User: The target is an MftR C-terminal domain-containing protein from Actinomycetes: MEPWLDERRALAEDLRRIVGSRVLDPLDILFGEDDLFGVSDSERLRERLEAKSRAWADVLFGEDDQKAAYLAIRLVSALYPSDAPFDPPAGWWGTPLGRAVARRAGHPSASAVPVSVAAAMLGITRQGVHDLVRRGKLDRDPDGAIATASIHTRLSSRGNRPASSRGRS
The starting design is a 69-residue minibinder: MPYEFYQKFAKKHRRFFKELFEKLAEFASSPGGKNPKDLFELFVKFLDVFFDDIFDDDDDELFEELLEE

Modelled complex:
């Protein structure tokens, strides 16, 4: 069974859906019911988006860590632009995109986060975060926030690689 | 730092889309610019630049030039 291939497919589908929603749907609002024709033109655009989404997912699951981190930050900045630091709903970190971003880049805009955000990024409970800090697996700064670099290191370690390829590289 | 990259790119992308939609709306309201096929093709060209910029780091300079112009 290939769980990371399923996750890669889920990520590509998530990206296709999010980009379509954030980029293509405003077009439909602006132009869609006046004079837009060509269902085939819309289908070609969506096929192009699907191909790009697969390519992005491949990079995010690829072996080039720096390219993956950079792409993760660029995707988040393009899809969720804000004047404020990136602060998605907690459930976002459990989505295919959110998991990939946390694993490849950590937090796109913060060097430290509250325990509740760390828990969401790691997919564990707040008590689980405290346990990891106690065991020296996560770094807490003096304010009690969790260093996102330590979250990233935890997520990018052997525990996040597909089990069938661990130890075989 | 990661948050500096996010803020930089988020600002560029907000400006890119704001300008893109303003240009599309301006084109659509001009006498010769209401053909939906022409608008669709213009949008596809803009999306190609945007997708290439995200996917291909070497196009970052081109992305900024597009927004500045």
């Amino acid at each position: 069974m290939e769980p990371w291939l399923d996750e890669r497919r889920a990520l590509a589908e998530d990206l296709r859906r999010i980009v379509g929603s954030r980029v293509l749907d405003p077009l439909d609002i602006l132009f869609g019911e006046d004079d837009l024709f060509g269902v085939s033109d819309s289908e070609r655009l969506r096929e192009r988006l699907e191909a790009k989404s697969r390519a992005w997912a491949d990079v995010l699951f690829g072996e080039d860590d720096q390219k993956a981190a950079y792409l993760a930050i660029r995707l988040v900045s393009a899809l969720y632009p804000s004047d404020a630091p990136f602060d998605p709903p907690a459930g976002w970190w459990g989505t295919p995109l959110g998991r990939a971003v946390a694993r490849r880049a950590g937090h796109p805009s913060a060097s430290a986060v509250p325990v509740s955000v760390a828990a969401a990024m790691l997919g564990i409970t707040r008590q689980g975060v405290h346990d990891l800090v106690r065991r020296g697996k996560l770094d807490r700064d003096p304010d009690g926030a969790i260093a996102t670099a330590s979250i990233h290191t935890r997520l990018s370690s052997r525990g996040n690689r597909p089990a069938s390829s661990r130890g075989r590289s | 730092m990661p948050y500096e990259f996010y803020q930089k790119f988020a600002k560029k992308h907000r400006r890119f889309f704001k300008e893109l939609f303003e240009k599309l709306a301006e084109f659509a309201s001009s006498p010769g610019g209401k053909n939906p096929k022409d608008l669709f093709e213009l949008f596809v060209k803009f999306l190609d630049v945007f997708f290439d910029d995200i996917f291909d780091d070497d196009d970052d300079e081109l992305f900024e030039e597009l927004l500045e112009e």
Where do they meet?

Model: The binder's first helix runs along target Y70 to F86 and reaches target P26 and F31. Its second helix covers hydrophobic target residues such as L27, L45 and W56, bordered by the target's charged R48, K52 and R74. All structures and binding changes here are computed predictions, not measurements.

User: What does F to I at position 40, in the second helix, do?

Model: Predicted binding is unchanged, so the starting design remains the running best. F40 lies against target D41 and L45, while I40 trades L45 for target F37. Binder V44 now meets L45, which may compensate.

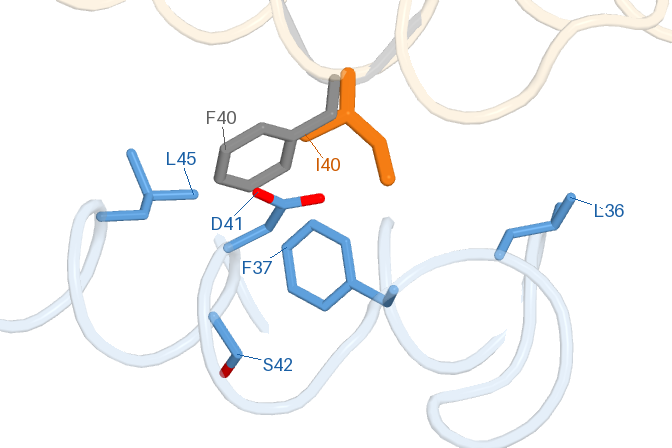
F to I at position 40 near target F37, D41 and L45, with the old side chain gray, the new one orange and target residues blue. In every panel, a dashed line is a polar contact in that particular model; only those that persist from model to model count as bonds in the text.

User: What about F to R at position 9, D to L at 53 and D to E at 57?

Model: Predicted affinity holds level, and none is kept. The binder loses F9's packing with target Y70 and R74, D53's salt bridge to R74 and D57's contact with Y70. Binder F5 picks up target Y70, I73 and R74, perhaps filling the gap.

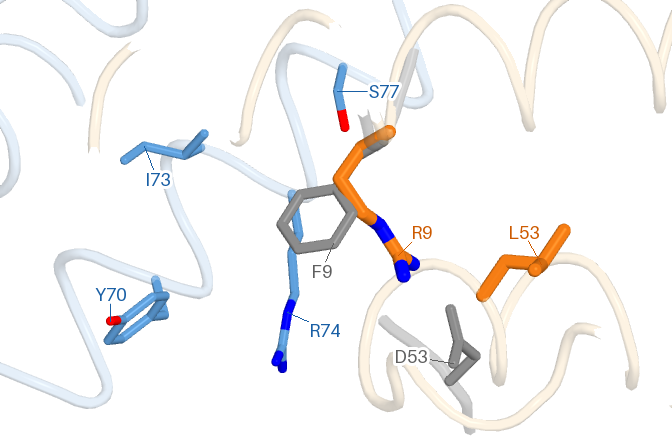
F to R at position 9 and D to L at 53, near target Y70, I73, R74 and S77.

User: And F to S at position 17, F to Y at 43 and F to Y at 55?

Model: The modelled interaction gets weaker, and the variant has no reliable placement. In the running best, these rings meet target V23, L27 and W56 respectively. Hydroxyl groups may suit such greasy surfaces poorly, but no single mutation can be blamed.

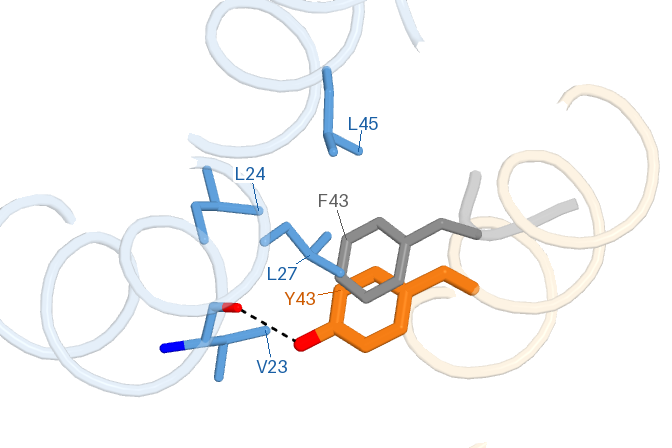
F to Y at position 43, near target V23, L24, L27 and L45.

User: What does R to Q at position 14, in the first helix, do?

Model: It leaves predicted binding unchanged and is not adopted. Q14 still touches target P81 but gives up the salt bridge to target D83 and the hydrogen bond to target S82's backbone. Those polar contacts apparently add little here.

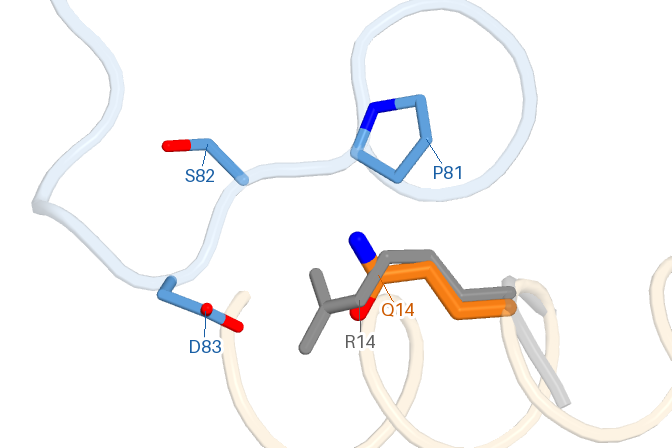
R to Q at position 14, near target P81, S82 and D83.

User: Next are Y to F at position 6, K to N at 37, L to S at 39 and F to D at 63.

Model: Predicted affinity decreases, and the binder's placement becomes uncertain. Y6 nestles among target V76, S77 and F86 and hydrogen bonds to the backbone of target Y80 and S82, while L39 covers target F31. Losing Y6's hydroxyl or L39's bulk could matter; binder positions 37 and 63 have little contact to lose.

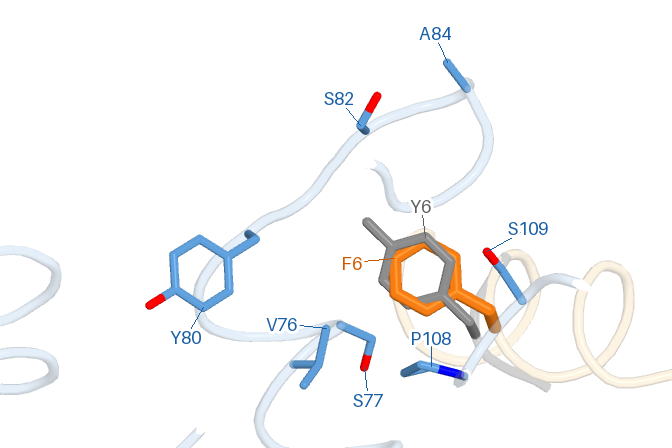
Y to F at position 6, near target V76, S77, Y80 and S82.

User: What if R to Q at position 14 comes with L to F at 47 and F to Y at 63?

Model: The modelled interaction is about as strong, so the running best stays. Q14 again keeps only target P81, and Y63 stays off the interface. F47 meets target L49 instead of L45, exchanging one hydrophobic contact for another.

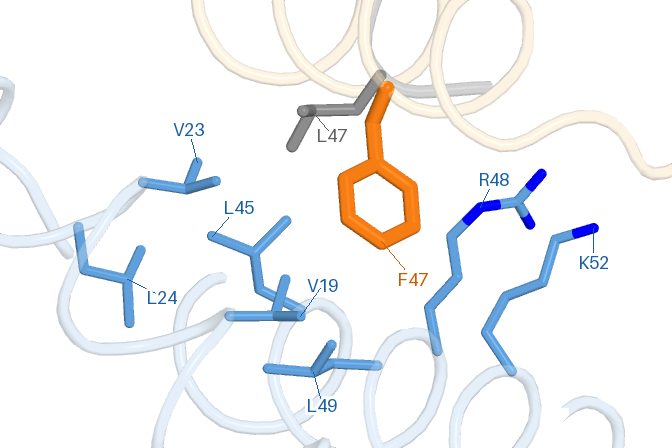
L to F at position 47, near target L45 and L49.

User: How about Q to K at position 7, H to F at 13 and F to G at 40?

Model: No change in affinity is expected, and none carries forward. K7 loses the hydrogen bond to target A84. F13 rests on target S77 and A78 without histidine's hydrogen bonds. G40 only grazes the target, so the ring at 40 seems dispensable in this setting.

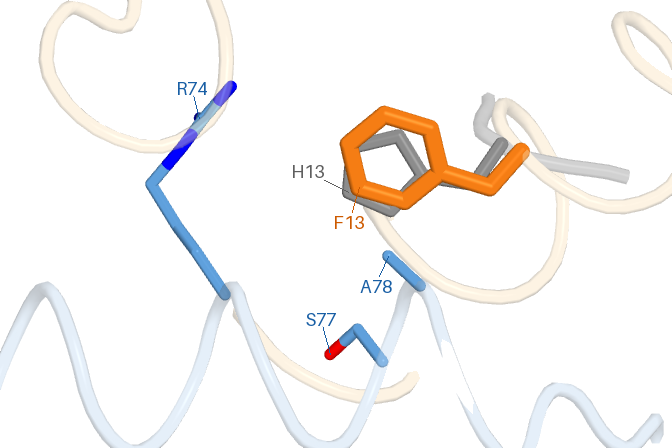
H to F at position 13, near target R74, S77 and A78.

User: And A to Q at position 10, F to I at 43, L to E at 47 and D to E at 53?

Model: Predicted binding is reduced, with no dependable structure for the complex. A10 sits against target S77 and P81, where glutamine may be too large, and E47 puts a charge where leucine meets target L45. Their effects cannot be separated from the other two mutations.

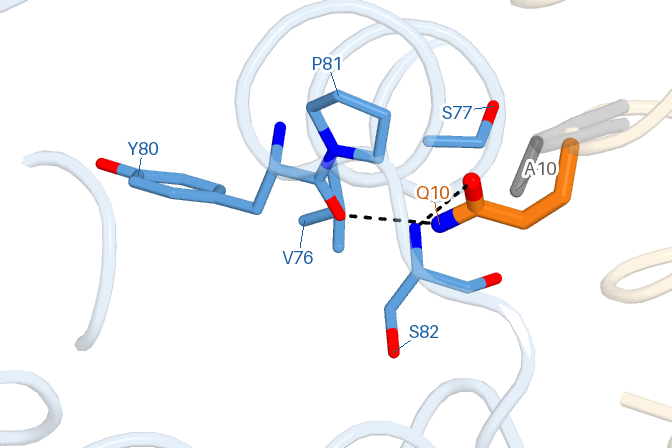
A to Q at position 10, near target S77, Y80 and P81.

User: What does A to S at position 10 do alone?

Model: Predicted affinity increases, making this the running best. S10 keeps the contact with target P81, lets go of target S77 and hydrogen bonds to target S82's backbone. Binder R14 shifts its own bond from S82 to P81. A small hydroxyl side chain seems well matched to this loop's exposed backbone.

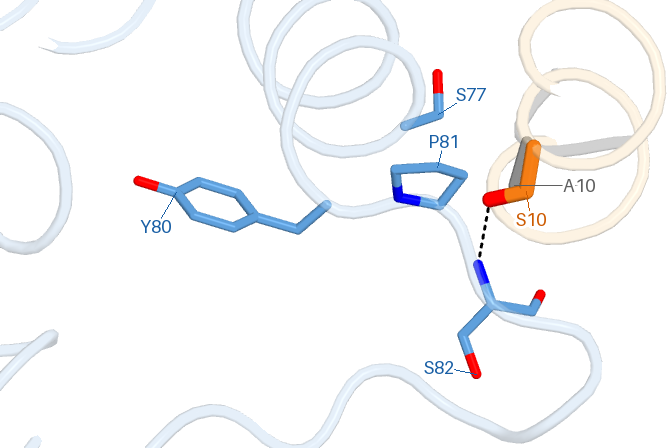
A to S at position 10, near target S77, P81 and S82.

User: Then P to Y at position 2, H to F at 13 and V to S at 44?

Model: The modelled interaction gets stronger, and all three carry forward. Near the binder's N-terminus, P2 has no lasting contact, whereas Y2 reaches target I73, A105 and P108. F13 stays on target S77 and A78, and S44 merely brushes target R48. Y2's added hydrophobic surface is a plausible cause, though it is not isolated.

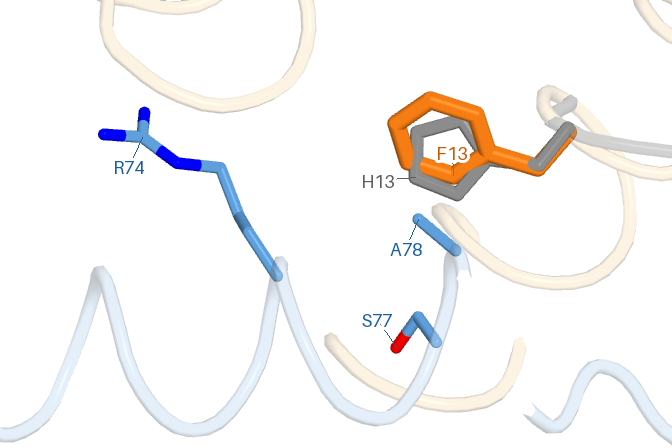
H to F at position 13, near target R74, S77 and A78.

User: What follows from F to G at position 40, F to I at 43 and F to D at 55?

Model: Predicted affinity falls sharply. G40 leaves target F37 and D41, and D55 leaves target W56. I43 keeps target F37 and L45 but loses target V23, L24 and L27. Removing three rings together may strip too much hydrophobic surface from the second helix.

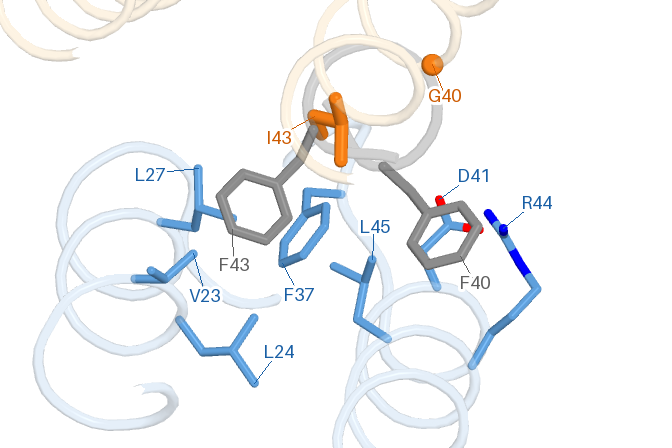
F to I at position 43 and F to G at 40, near target L27, F37, D41 and L45.

User: And F to I at position 17, L to K at 47 and D to E at 58?

Model: These are expected to reduce affinity greatly, and no trustworthy arrangement emerges. L47 lies against target V23, L45 and R48, so lysine would bring positive charge to hydrophobic residues and an arginine. Binder F17 touches the target only lightly, and loop residue D58 has no steady partner.

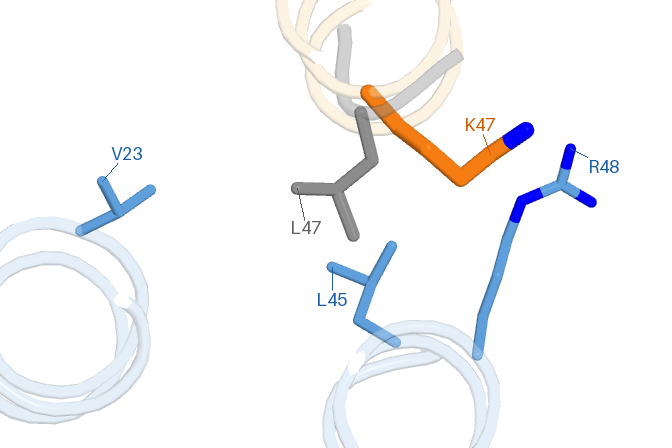
L to K at position 47, near target V23, L45 and R48.

User: What about Y to L at position 2, Y to I at 3 and F to E at 27?

Model: Predicted binding is much reduced. L2 no longer reaches target P108, I3 loses a backbone hydrogen bond to it, and E27 abandons target F31. Binder Y6 also loses its bond to target Y80, suggesting that the first helix seats less well.

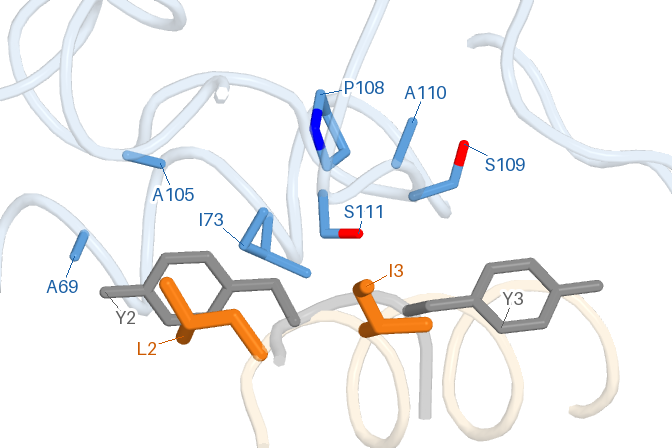
Y to L at position 2 and Y to I at 3, near target I73, A105, P108 and S109.

User: Next come S to G at position 10, F to M at 17 and L to V at 39.

Model: The modelled interaction gets far weaker, and the binder cannot be placed with confidence. Glycine removes the hydroxyl beside target S82 and tends to destabilize helices. Valine is shorter than L39, which spans target F31, L36 and F37. Either could contribute, as could M17.

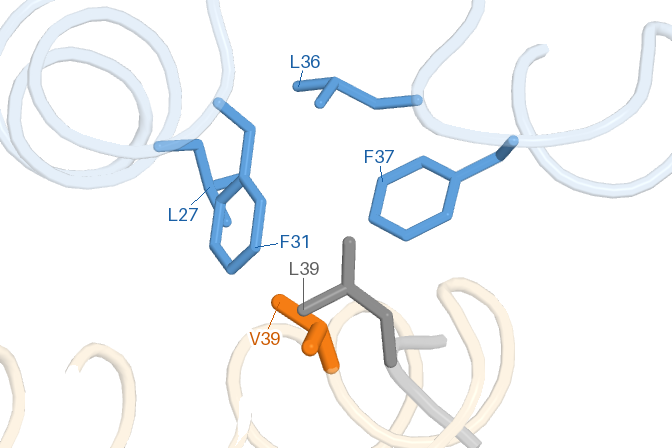
L to V at position 39, overlaid on the earlier design's pose near target F31, L36 and F37.

User: And F to Y at position 9, F to V at 17 and F to M at 27?

Model: Predicted affinity decreases steeply. Y9 keeps target R74 but loses target Y70 and S77, V17 has no lasting contact, and M27 leaves target F31. Every variant replacing F17 so far is predicted to be weaker, although its light contacts do not explain why.

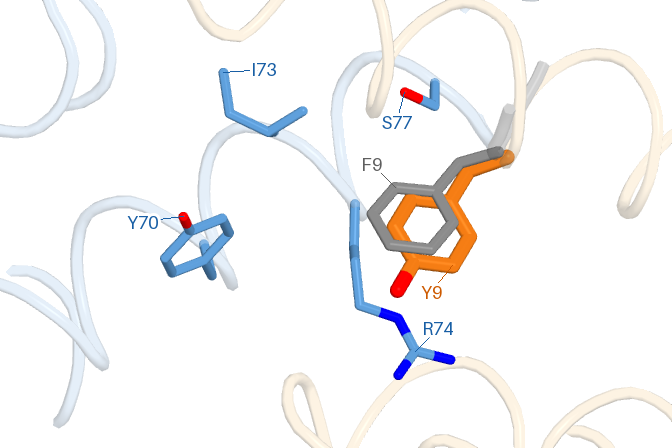
F to Y at position 9, near target Y70, R74 and S77.

User: How do F to L at position 9, L to F at 39 and D to M at 53 fare?

Model: Predicted binding is improved, and the running best takes all three. F39 adds target L27 to its contacts with target F31, L36 and F37, suggesting that this hydrophobic patch welcomes a ring. L9 loses target Y70 but keeps R74 and S77, and M53's backbone hydrogen bonds to target R74. The credit cannot be divided.

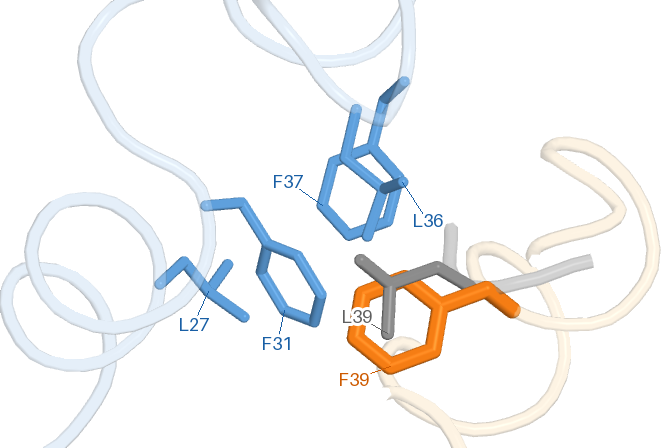
L to F at position 39, near target L27, F31, L36 and F37.

User: What about F to I at position 13, F to L at 40 and L to V at 47?

Model: The modelled interaction weakens. I13 shifts from target S77 toward P81, L40 loses target L45, and V47 moves from target V23 to L45. Binder F39 also loses target L36. Several modest packing losses may add up.

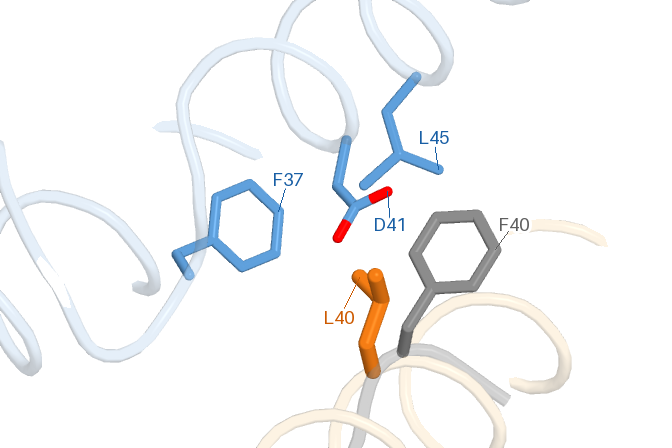
F to L at position 40, near target F37, D41 and L45.

User: And F to I at position 43, L to V at 47, F to D at 55 and D to S at 56?

Model: Together they are expected to enhance affinity, and all four are kept. F55 only rests against target W56, whereas D55 hydrogen bonds to it, forms a salt bridge with target K52 and bonds to target R74 through its backbone. I43 retains target L27 and F37, V47 trades target V23 for L45, and loop residue S56 skims target R74.

I43 and D55 also appear in the much weaker predicted variant with G40, so context matters. Keeping F40 may help seat the helix, but other positions differ too.

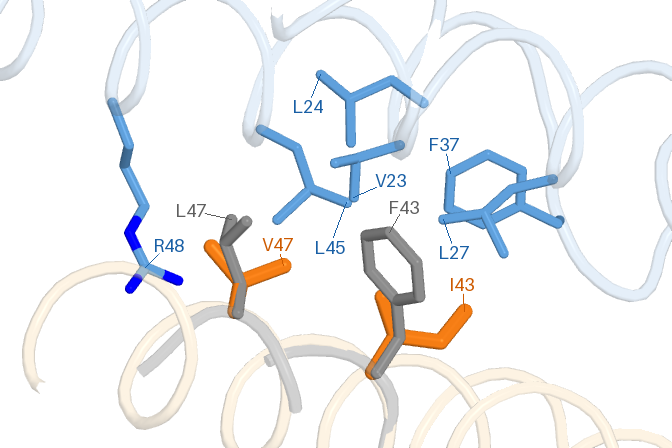
F to I at position 43 and L to V at 47, near target V23, L27, F37 and L45.

User: What does D to N at position 48, in the second helix, do?

Model: Predicted affinity is unchanged, so D48 stays. Its salt bridge to target R48 becomes a hydrogen bond, and binder S44 gains a bond to that arginine. Neutral polar partners appear sufficient there.

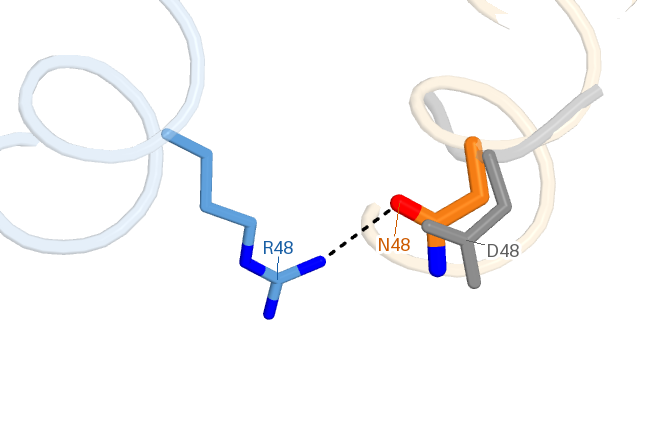
D to N at position 48, near target R48.

User: Which design is best overall?

Model: The one from the round that introduces S56, with far stronger predicted binding than the start and a confidently modelled interface: MYYEFYQKLSKKFRRFFKELFEKLAEFASSPGGKNPKDFFELISKFVDVFFDMIDSDDDDELFEELLEE

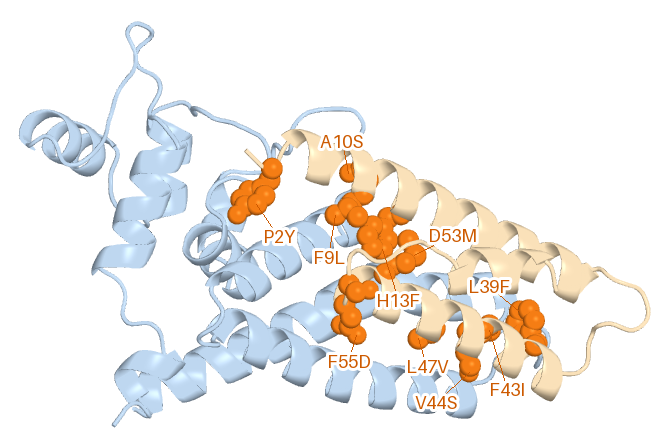
The final complex, with the target pale blue, the binder pale orange and side chains that differ from the start as orange spheres.

User: What does this target want from a binder?

Model: On the binder's first helix, the predictions favor aromatics at 2, 6 and 13, along the surface from target I73 and P108 to A78, and serine at 10 for target S82's backbone. On the second, they favor phenylalanine at 39 against target F31, L36 and F37, hydrophobic residues at 43 and 47, and the retained F51 and I54 around target W56. Aspartate at 55 suits target K52 and W56 in a design that keeps F40. Charge seems optional at binder positions 14 and 48.

The predictions argue against replacing binder F17, shrinking 39, charging 47, putting glutamine or glycine at 10, or removing the rings at 40, 43 and 55 together. These cautions all come from combined mutations, so they are less certain than the predicted gain from S10 alone.